Substitutions in an antibody Fv against a Paenibacillus FeS cluster biogenesis domain-containing protein

Target sequence: MMIQLTEAAEQKLKGKLSNSPGVIRLIHDSEGCGCVMSAVPGLEIIEQPGENDVALDTKASYPIYMSRNHEVFFEEALMLDLNSSGLHFRLSSTGQTYSTNVKLVDRRLKA

Starting Fv: VH: DVQLQESGPSLVKPSQTLSLTCSVTGDSITSGRRSWIRKFPGNRLEYMGYVFYLGTAYYNPSLKSRISITRDTSKNQYYLDLNSVTTEDTATYYCANRNQRYWGQGTLVTVSA VL: DIVLTQSPATLSVTPGNSVSLSCRASQSVNEFLHWYQQKSHESPRLLIKFADDLLSGIPSRFSGSGSGTDFTLSINSVETEDFGMYFCQQRPTNPLTFGGGTKLEIK

A model of the two together, with the target as the first chain:
Amino acid sequence: MMIQLTEAAEQKLKGKLSNSPGVIRLIHDSEGCGCVMSAVPGLEIIEQPGENDVALDTKASYPIYMSRNHEVFFEEALMLDLNSSGLHFRLSSTGQTYSTNVKLVDRRLKA
Amino acid sequence: DVQLQESGPSLVKPSQTLSLTCSVTGDSITSGRRSWIRKFPGNRLEYMGYVFYLGTAYYNPSLKSRISITRDTSKNQYYLDLNSVTTEDTATYYCANRNQRYWGQGTLVTVSA
Amino acid sequence: DIVLTQSPATLSVTPGNSVSLSCRASQSVNEFLHWYQQKSHESPRLLIKFADDLLSGIPSRFSGSGSGTDFTLSINSVETEDFGMYFCQQRPTNPLTFGGGTKLEIK
Repeated sequence: MMIQLTEAAEQKLKGKLSNSPGVIRLIHDSEGCGCVMSAVPGLEIIEQPGENDVALDTKASYPIYMSRNHEVFFEEALMLDLNSSGLHFRLSSTGQTYSTNVKLVDRRLKA
Repeated sequence: DVQLQESGPSLVKPSQTLSLTCSVTGDSITSGRRSWIRKFPGNRLEYMGYVFYLGTAYYNPSLKSRISITRDTSKNQYYLDLNSVTTEDTATYYCANRNQRYWGQGTLVTVSA
Repeated sequence: DIVLTQSPATLSVTPGNSVSLSCRASQSVNEFLHWYQQKSHESPRLLIKFADDLLSGIPSRFSGSGSGTDFTLSINSVETEDFGMYFCQQRPTNPLTFGGGTKLEIK
């Protein structure tokens, strides 16, 4: 499973990583509704991948992971861009847009 | 080191079910999609489908309802079943990991009366 | 289904010369095109991912280019171990599909 970042998305994430070691995790966040089908994608910064995290193939200069439990919710090839506001991200495939409001949460600071 | 190994019969009669096993060492089959690919005489490759460790599978529409891909996480194995085979199913069958960097050695299956 | 058309079907070359292999997609696959080599009696070997990203351990005489629908695998100064089949593969759209292959053979 693969993810590619636009230059804008890569630069924004790199800026968030610049002060501490960390990796990116793409998630399928169902907490808001308790319904898996209503869940939305999210991004996290974590210190290191957990046992359930698998690496995504990417040309990005930093590692990107996903929980193996979440892979079923995504297509094989993903694209990540900044959204129109530039505050959050747009996640898509060739066949659909998953969300235009993918938020990044830095989990390293909350250990 | 990651290694994949196909096993099963090399000869199957028309109308029977072709059944293959992929045994994986050096990696857990729970770490992503597990795939079957075949290569026909004449060097044409066909992606057959994949299974997730929880049992959800994707199948190439060209194989319709003839294909089943299953897994046994306790044995670190996954399986291909192809029903109602014909001579057109004669091919070398490969199993491959989630990013298709690691492939098994391939097993030639001949369908012949 | 996305059809990948590889050309030429067979390419005869004298070792030391350079070649280019073409892969054309029936619709855009962005950069999500991969190249494989398969020598006689071997499994496919991933050479290039993301159209131009050479895997570690693959000789630098191999390179890839292109995006969208038109892709090229180049081999600079072909060596005798390079003879065999070359396949492109697209990943964005299920079913995943391979090109028909280019056979690289000695002239």

The site combined a helical patch (Arg68, Asn69, Glu71, Val72), faced by the heavy chain, with strand residues (Met2, Gln4, Ala77, Met79) and a loop (Asp57 to Lys59), faced by the light chain. Both chains reached Glu76. Numbering is sequential along each chain, and residues without a chain label belong to the target. All structures and effects were computed, not measured in experiments.

Variant 1. Heavy-chain glycine 32 to alanine and tyrosine 53 to lysine were combined with light-chain arginine 91 to methionine. The glycine had grazed Glu71, the tyrosine had contacted Arg68 and Asn69, and the arginine had touched Met2 and paired with Glu76. The variant ranked far worse, with no reliable pose. Losing a salt bridge and placing lysine beside Arg68 may both have hurt.

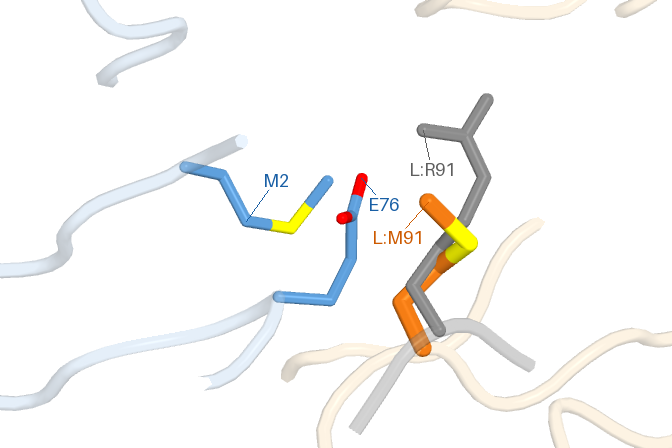
Light-chain arginine 91 to methionine near Met2 and Glu76, with the old side chain gray, the new one orange and target residues blue. These views use one predicted model apiece and draw its polar contacts as dashes; the description keeps to bonds found in a majority of the models.

Variant 2. The substitutions were heavy-chain glutamine 100 to histidine, light-chain glutamate 31 to aspartate and light-chain proline 92 to isoleucine. The glutamine had no stable contact, the glutamate hydrogen-bonded to Gln4, and the proline lay against Ala77 and Thr94. Binding was predicted to strengthen greatly, and this became the working design. The aspartate kept Gln4 and added a salt bridge to Lys59, a plausible contributor. The isoleucine retained only Thr94, and the histidine made no lasting contact.

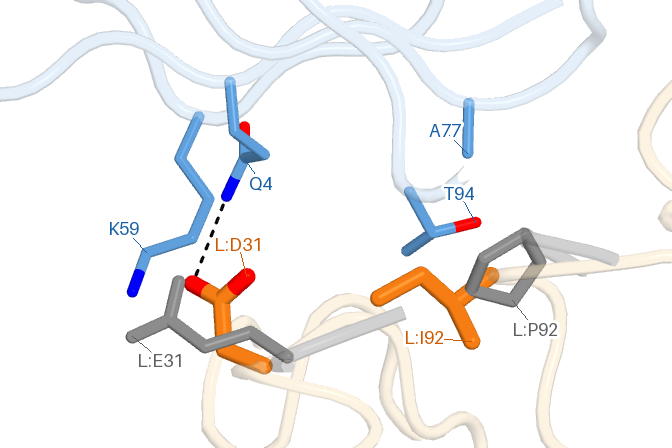
Light-chain proline 92 to isoleucine and glutamate 31 to aspartate, with Gln4, Lys59, Ala77 and Thr94.

Variant 3. Heavy-chain threonine 56 to methionine accompanied light-chain aspartate 31 to asparagine and phenylalanine 50 to histidine. The threonine had brushed Val72, the aspartate had bonded to Gln4 and Lys59, and the ring had covered Met2, Gln4 and Asp57 through Lys59. The calculation strongly disfavored this set and found no dependable pose. Removing the charge and making the ring polar probably undermined one shared patch.

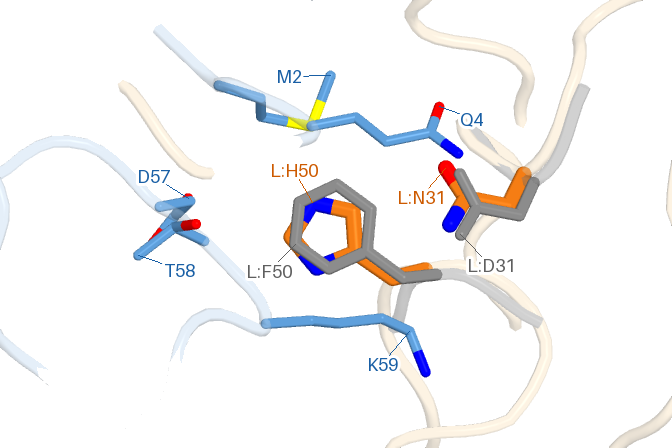
Light-chain phenylalanine 50 to histidine and aspartate 31 to asparagine, with Met2, Gln4 and Asp57 through Lys59.

Variant 4. Heavy-chain arginine 98 to lysine joined light-chain arginine 91 to serine and threonine 93 to tyrosine. Respectively, the old residues had engaged Met1 and Glu71, rested on Met2, and grazed Thr94. It ranked worse. The serine still touched Met2 and the tyrosine packed against Thr94, but the lysine only skimmed Val54. The added packing apparently did not offset what the two arginines had supplied.

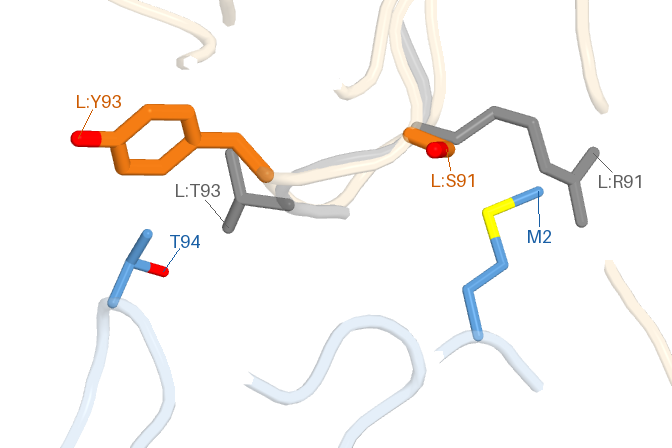
Light-chain arginine 91 to serine and threonine 93 to tyrosine, with Met2 and Thr94.

Variant 5. Heavy-chain phenylalanine 52 to aspartate replaced a ring lying on Glu71 and Val72, and light-chain phenylalanine 50 to proline replaced the ring between Met2 and Lys59. Predicted binding weakened sharply, and no pose was trustworthy. Both sides gave up nonpolar surface, and Glu71 may have repelled the aspartate.

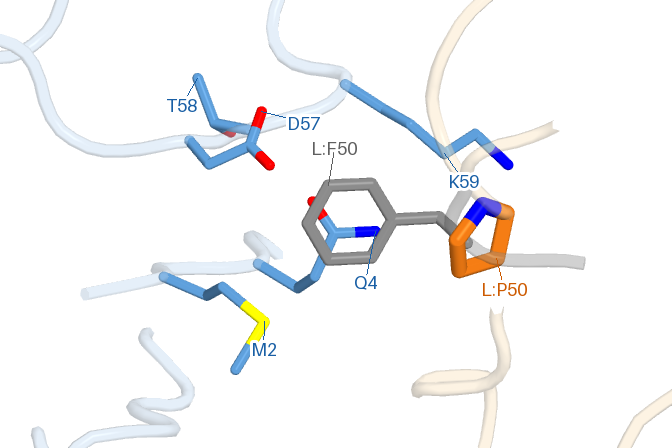
Light-chain phenylalanine 50 to proline, overlaid on the earlier pose, with Met2, Gln4 and Asp57 through Lys59.

Variant 6. This combined heavy-chain arginine 33 to isoleucine, heavy-chain tyrosine 53 to aspartate and light-chain phenylalanine 50 to asparagine. The arginine had bonded to Glu76 and the backbone of Glu71 and Phe74, the tyrosine had lain on Arg68, and the phenylalanine had covered its Met2 patch. The result ranked far worse, without a credible pose. Isoleucine cannot donate side-chain hydrogen bonds, and the missing rings likely compounded that loss.

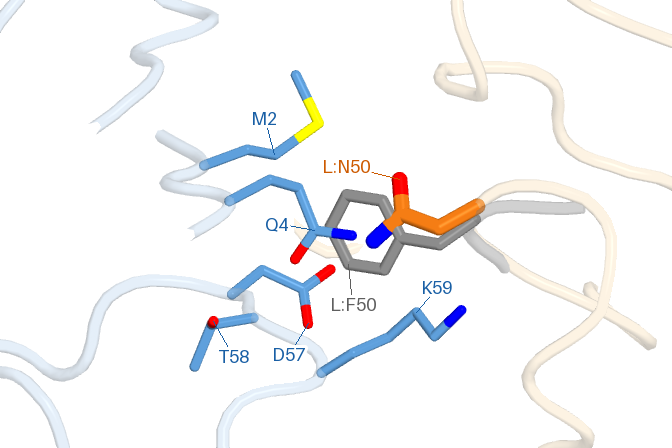
Light-chain phenylalanine 50 to asparagine, overlaid on the earlier pose, with Met2, Gln4 and Asp57 through Lys59.

Variant 7. Heavy-chain glycine 32 to alanine, at the edge of Glu71, came with light-chain phenylalanine 32 to leucine and arginine 91 to glutamine. Both light-chain residues had touched Met2, the ring also spanning Gln4, Ala77 and Met79. The variant was heavily disfavored by the calculation, and its pose was uncertain. Leucine may have covered the strands too poorly, though the other substitutions could also be responsible.

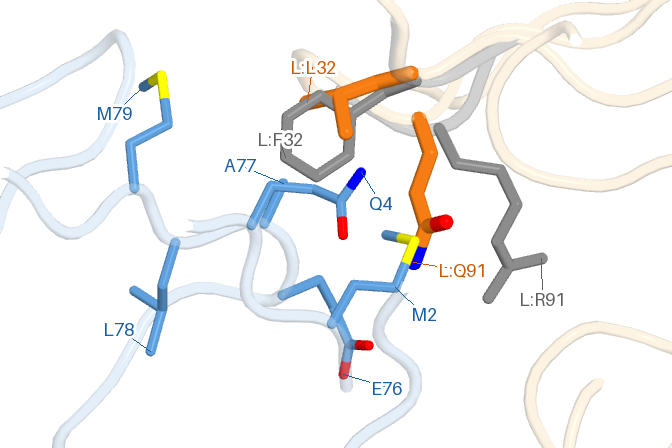
Light-chain phenylalanine 32 to leucine and arginine 91 to glutamine, overlaid on the earlier pose, with Met2, Gln4 and Glu76 through Met79.

Variant 8. The heavy chain received phenylalanine 52 to leucine, tyrosine 53 to phenylalanine and arginine 98 to serine. The old residues had contacted, in order, Glu71 and Val72, Arg68, and Met1 and Glu71. This ranked better and became the working design. The leucine kept both contacts, the phenylalanine added Asn69, and the serine hydrogen-bonded to the Met1 backbone. Heavy-chain Thr30, Gly32 and Thr56 also gained contacts, suggesting that a closer fit on the helix outweighed the lost Glu71 salt bridge.

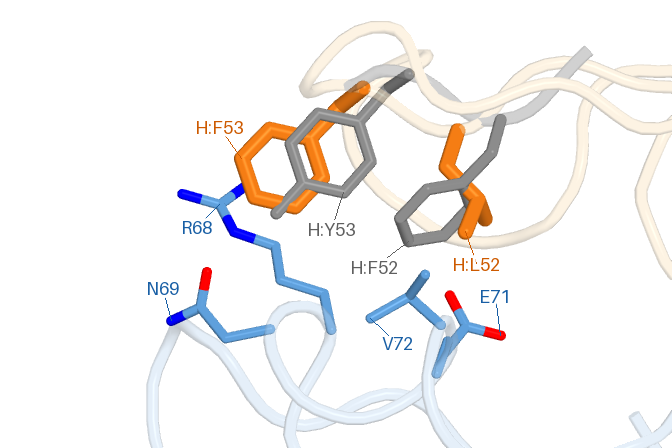
Heavy-chain phenylalanine 52 to leucine and tyrosine 53 to phenylalanine, with Arg68, Asn69, Glu71 and Val72.

Variant 9. Heavy-chain threonine 30 to aspartate was tried with light-chain asparagine 30 to tryptophan and arginine 91 to lysine. The threonine had hydrogen-bonded to Arg68, the asparagine had brushed Met79, and the arginine had engaged Met2 and Glu76. Predicted binding was essentially unchanged, and the working design stayed. The aspartate paired with Arg68 and the tryptophan packed against Met79, but both salt bridges to Glu76 disappeared, so gains and losses perhaps cancelled.

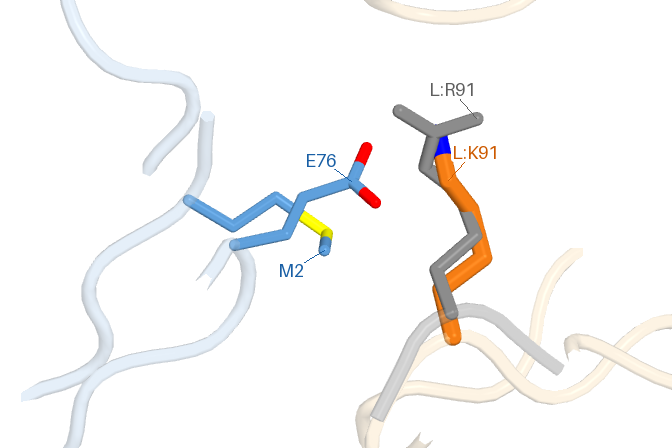
Light-chain arginine 91 to lysine, with Met2 and Glu76.

Variant 10. Heavy-chain leucine 52 to valine altered the contact with Glu71 and Val72, and light-chain phenylalanine 32 to tyrosine altered the ring spanning Met2, Gln4, Ala77 and Met79. The pair ranked far worse. Valine, probably too short, hardly reached the helix. The tyrosine hydrogen-bonded to the Leu78 backbone but lost Met79.

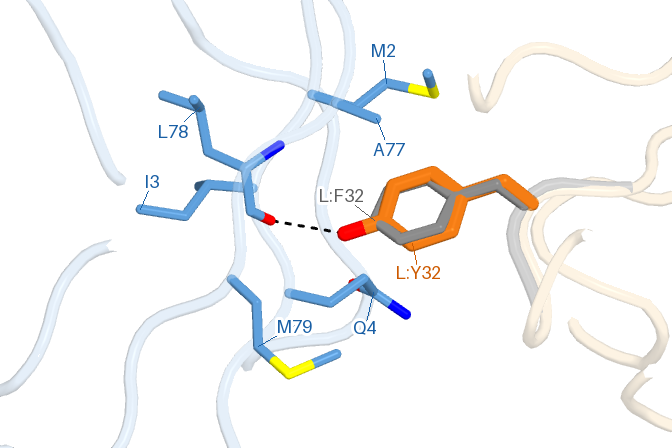
Light-chain phenylalanine 32 to tyrosine, with Met2 through Gln4 and Ala77 through Met79.

Variant 11. Heavy-chain arginine 33 to leucine and leucine 54 to phenylalanine accompanied light-chain isoleucine 92 to valine. The arginine had engaged Met1, Glu76 and the Glu71 and Phe74 backbone, while the others had grazed Asn69 and touched Thr94, respectively. The calculation strongly disfavored them, leaving no reliable pose. As in variant 6, a nonpolar residue probably could not replace the arginine's polar network.

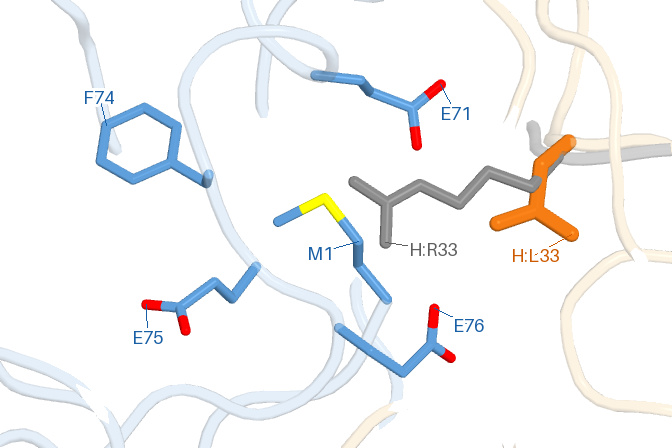
Heavy-chain arginine 33 to leucine, overlaid on the earlier pose, with Met1, Glu71 and Phe74 through Glu76.

Variant 12. The light chain received phenylalanine 32 to isoleucine, phenylalanine 50 to leucine and leucine 96 to lysine. The rings had shared Met2 and Gln4, and the old leucine had skimmed Glu76. Binding was predicted to weaken greatly. The isoleucine lost Ala77 and Met79, and the new leucine lost Gln4 and Asp57 while gaining a backbone hydrogen bond to Lys59. The lysine paired with Glu76, but heavy-chain Arg33 lost that pairing. Smaller nonpolar side chains apparently covered too little.

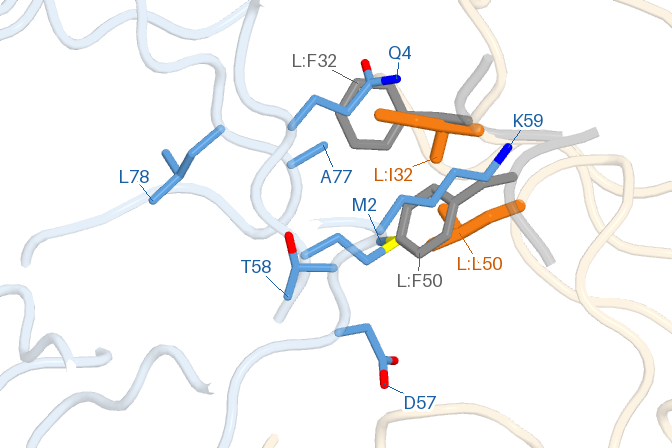
Light-chain phenylalanine 50 to leucine and phenylalanine 32 to isoleucine, with Met2, Gln4, Asp57 through Lys59, Ala77 and Leu78.

Variant 13. Heavy-chain glycine 32 to lysine and phenylalanine 53 to methionine changed a backbone hydrogen-bond partner of Glu71 and a ring lying on Arg68 and Asn69. This ranked far worse. The lysine found no stable partner, and the methionine contacted Val54, Arg68 and Glu71. Heavy-chain Arg33 traded its bonds to the target backbone for a Glu71 salt bridge, suggesting an unfavorable shift of the loop.

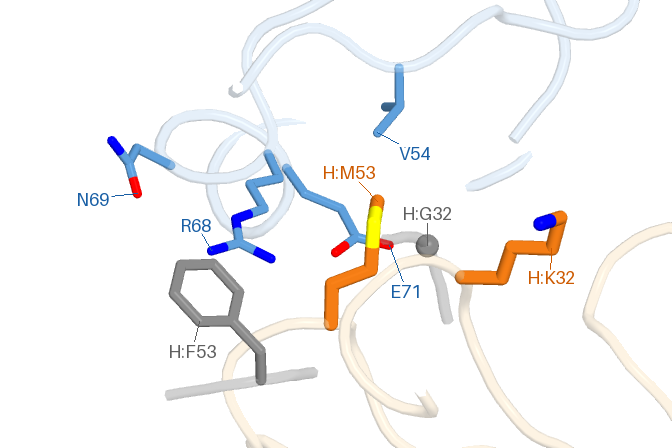
Heavy-chain phenylalanine 53 to methionine and glycine 32 to lysine, with Val54, Arg68, Asn69 and Glu71.

Variant 14. Heavy-chain asparagine 99 to serine and light-chain leucine 96 to serine replaced residues that had rested on Asp57 and brushed Glu76, respectively. The calculation favored the pair, which became the working design. Neither serine made substantial contact, so their own interactions did not explain the gain. Elsewhere, heavy-chain Arg33 packed against Glu76, and light-chain Asp31 packed against Gln4 and regained its intermittent Lys59 salt bridge.

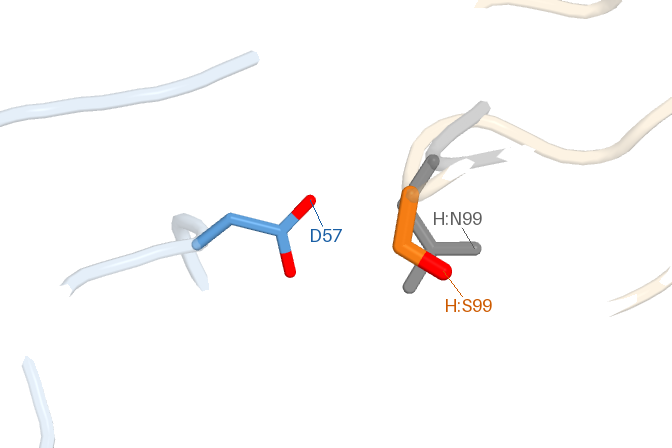
Heavy-chain asparagine 99 to serine, with Asp57.

Variant 15. Heavy-chain phenylalanine 53 to serine joined light-chain histidine 34 to tryptophan and isoleucine 92 to tyrosine. These had lain on Arg68, grazed Met2 and touched Thr94, respectively. Predicted binding weakened. The serine kept Arg68 and hydrogen-bonded to Glu71, while the new rings packed against Met2 and Thr94. However, heavy-chain Arg33 again lost its bonds to the target backbone, a possible cause.

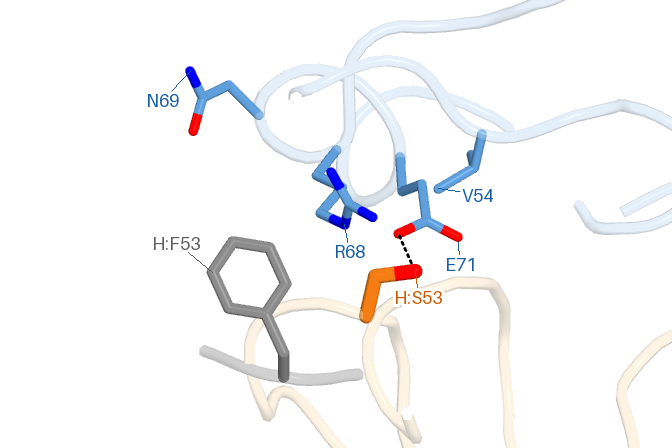
Heavy-chain phenylalanine 53 to serine, with Val54, Arg68, Asn69 and Glu71.

Variant 16. Light-chain aspartate 31 to glutamate and phenylalanine 50 to tyrosine changed two residues that both contacted Gln4 and Lys59. The variant ranked far worse and had no dependable pose. Glutamate had allowed a pose in the starting design, so the added hydroxyl may have fitted poorly, although it was not tested alone.

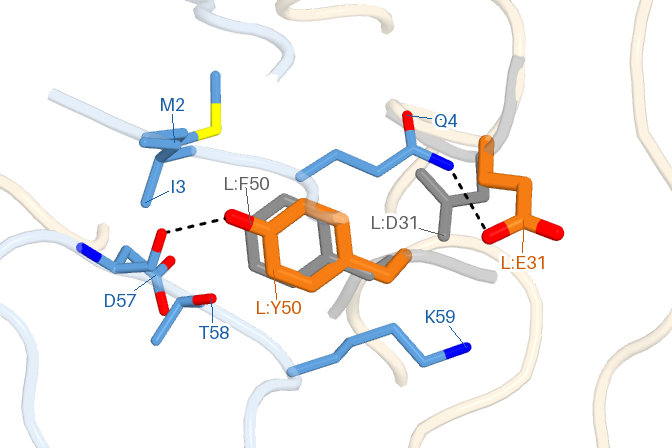
Light-chain phenylalanine 50 to tyrosine and aspartate 31 to glutamate, with Met2 through Gln4 and Asp57 through Lys59.

Variant 17. Heavy-chain serine 98 to glycine and serine 99 to glutamate came with light-chain aspartate 52 to serine. The serines had bonded to the Met1 backbone and skimmed Asp57, and the aspartate had paired with Lys59. The calculation disfavored this set. The Met1 bond vanished, the glutamate sat near the like-charged Asp57, and the Lys59 salt bridge became a hydrogen bond. Each could have contributed, as could heavy-chain Arg33 losing its bonds to the target backbone.

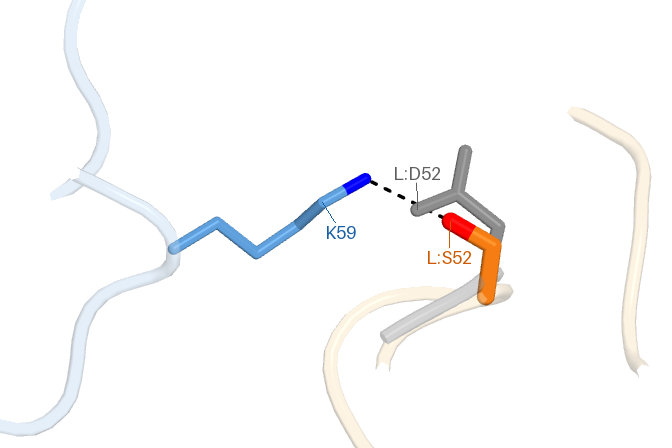
Light-chain aspartate 52 to serine, with Lys59.

Variant 14 was the best design overall, ranking far better than the start with a confidently predicted interface. It carried heavy-chain Leu52, Phe53, Ser98, Ser99 and His100, and light-chain Asp31, Ile92 and Ser96.

Final Fv: VH: DVQLQESGPSLVKPSQTLSLTCSVTGDSITSGRRSWIRKFPGNRLEYMGYVLFLGTAYYNPSLKSRISITRDTSKNQYYLDLNSVTTEDTATYYCANSSHRYWGQGTLVTVSA VL: DIVLTQSPATLSVTPGNSVSLSCRASQSVNDFLHWYQQKSHESPRLLIKFADDLLSGIPSRFSGSGSGTDFTLSINSVETEDFGMYFCQQRITNPSTFGGGTKLEIK

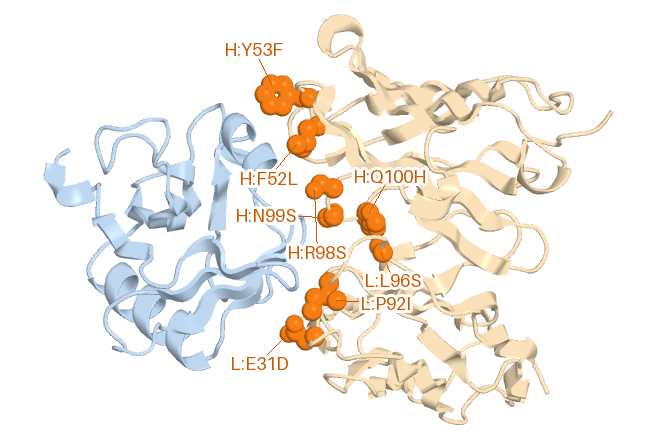
The final complex, with the target pale blue, the binder pale orange and side chains that differ from the start as orange spheres.

Because substitutions always came in groups, preferences at single positions remained inferences. The predictions favored phenylalanine at light-chain 32 and 50, covering the surface around Met2 and Gln4, with aspartates at light-chain 31 and 52 facing Lys59. Near Glu76 they favored arginine at light-chain 91, though lysine was tolerated in one combination, and at heavy-chain 33, where it also bonded to the target backbone. On the helix they favored glycine at heavy-chain 32, a nonpolar side chain at least as long as leucine at heavy-chain 52, and an aromatic ring at heavy-chain 53. Serines suited heavy-chain 98 and 99.

The predictions argued against smaller or more polar replacements for the light-chain phenylalanines, even tyrosine, against nonpolar residues at heavy-chain 33, and against acidic side chains beside Asp57 or Glu71. New contacts did not pay off in variants that disturbed this core.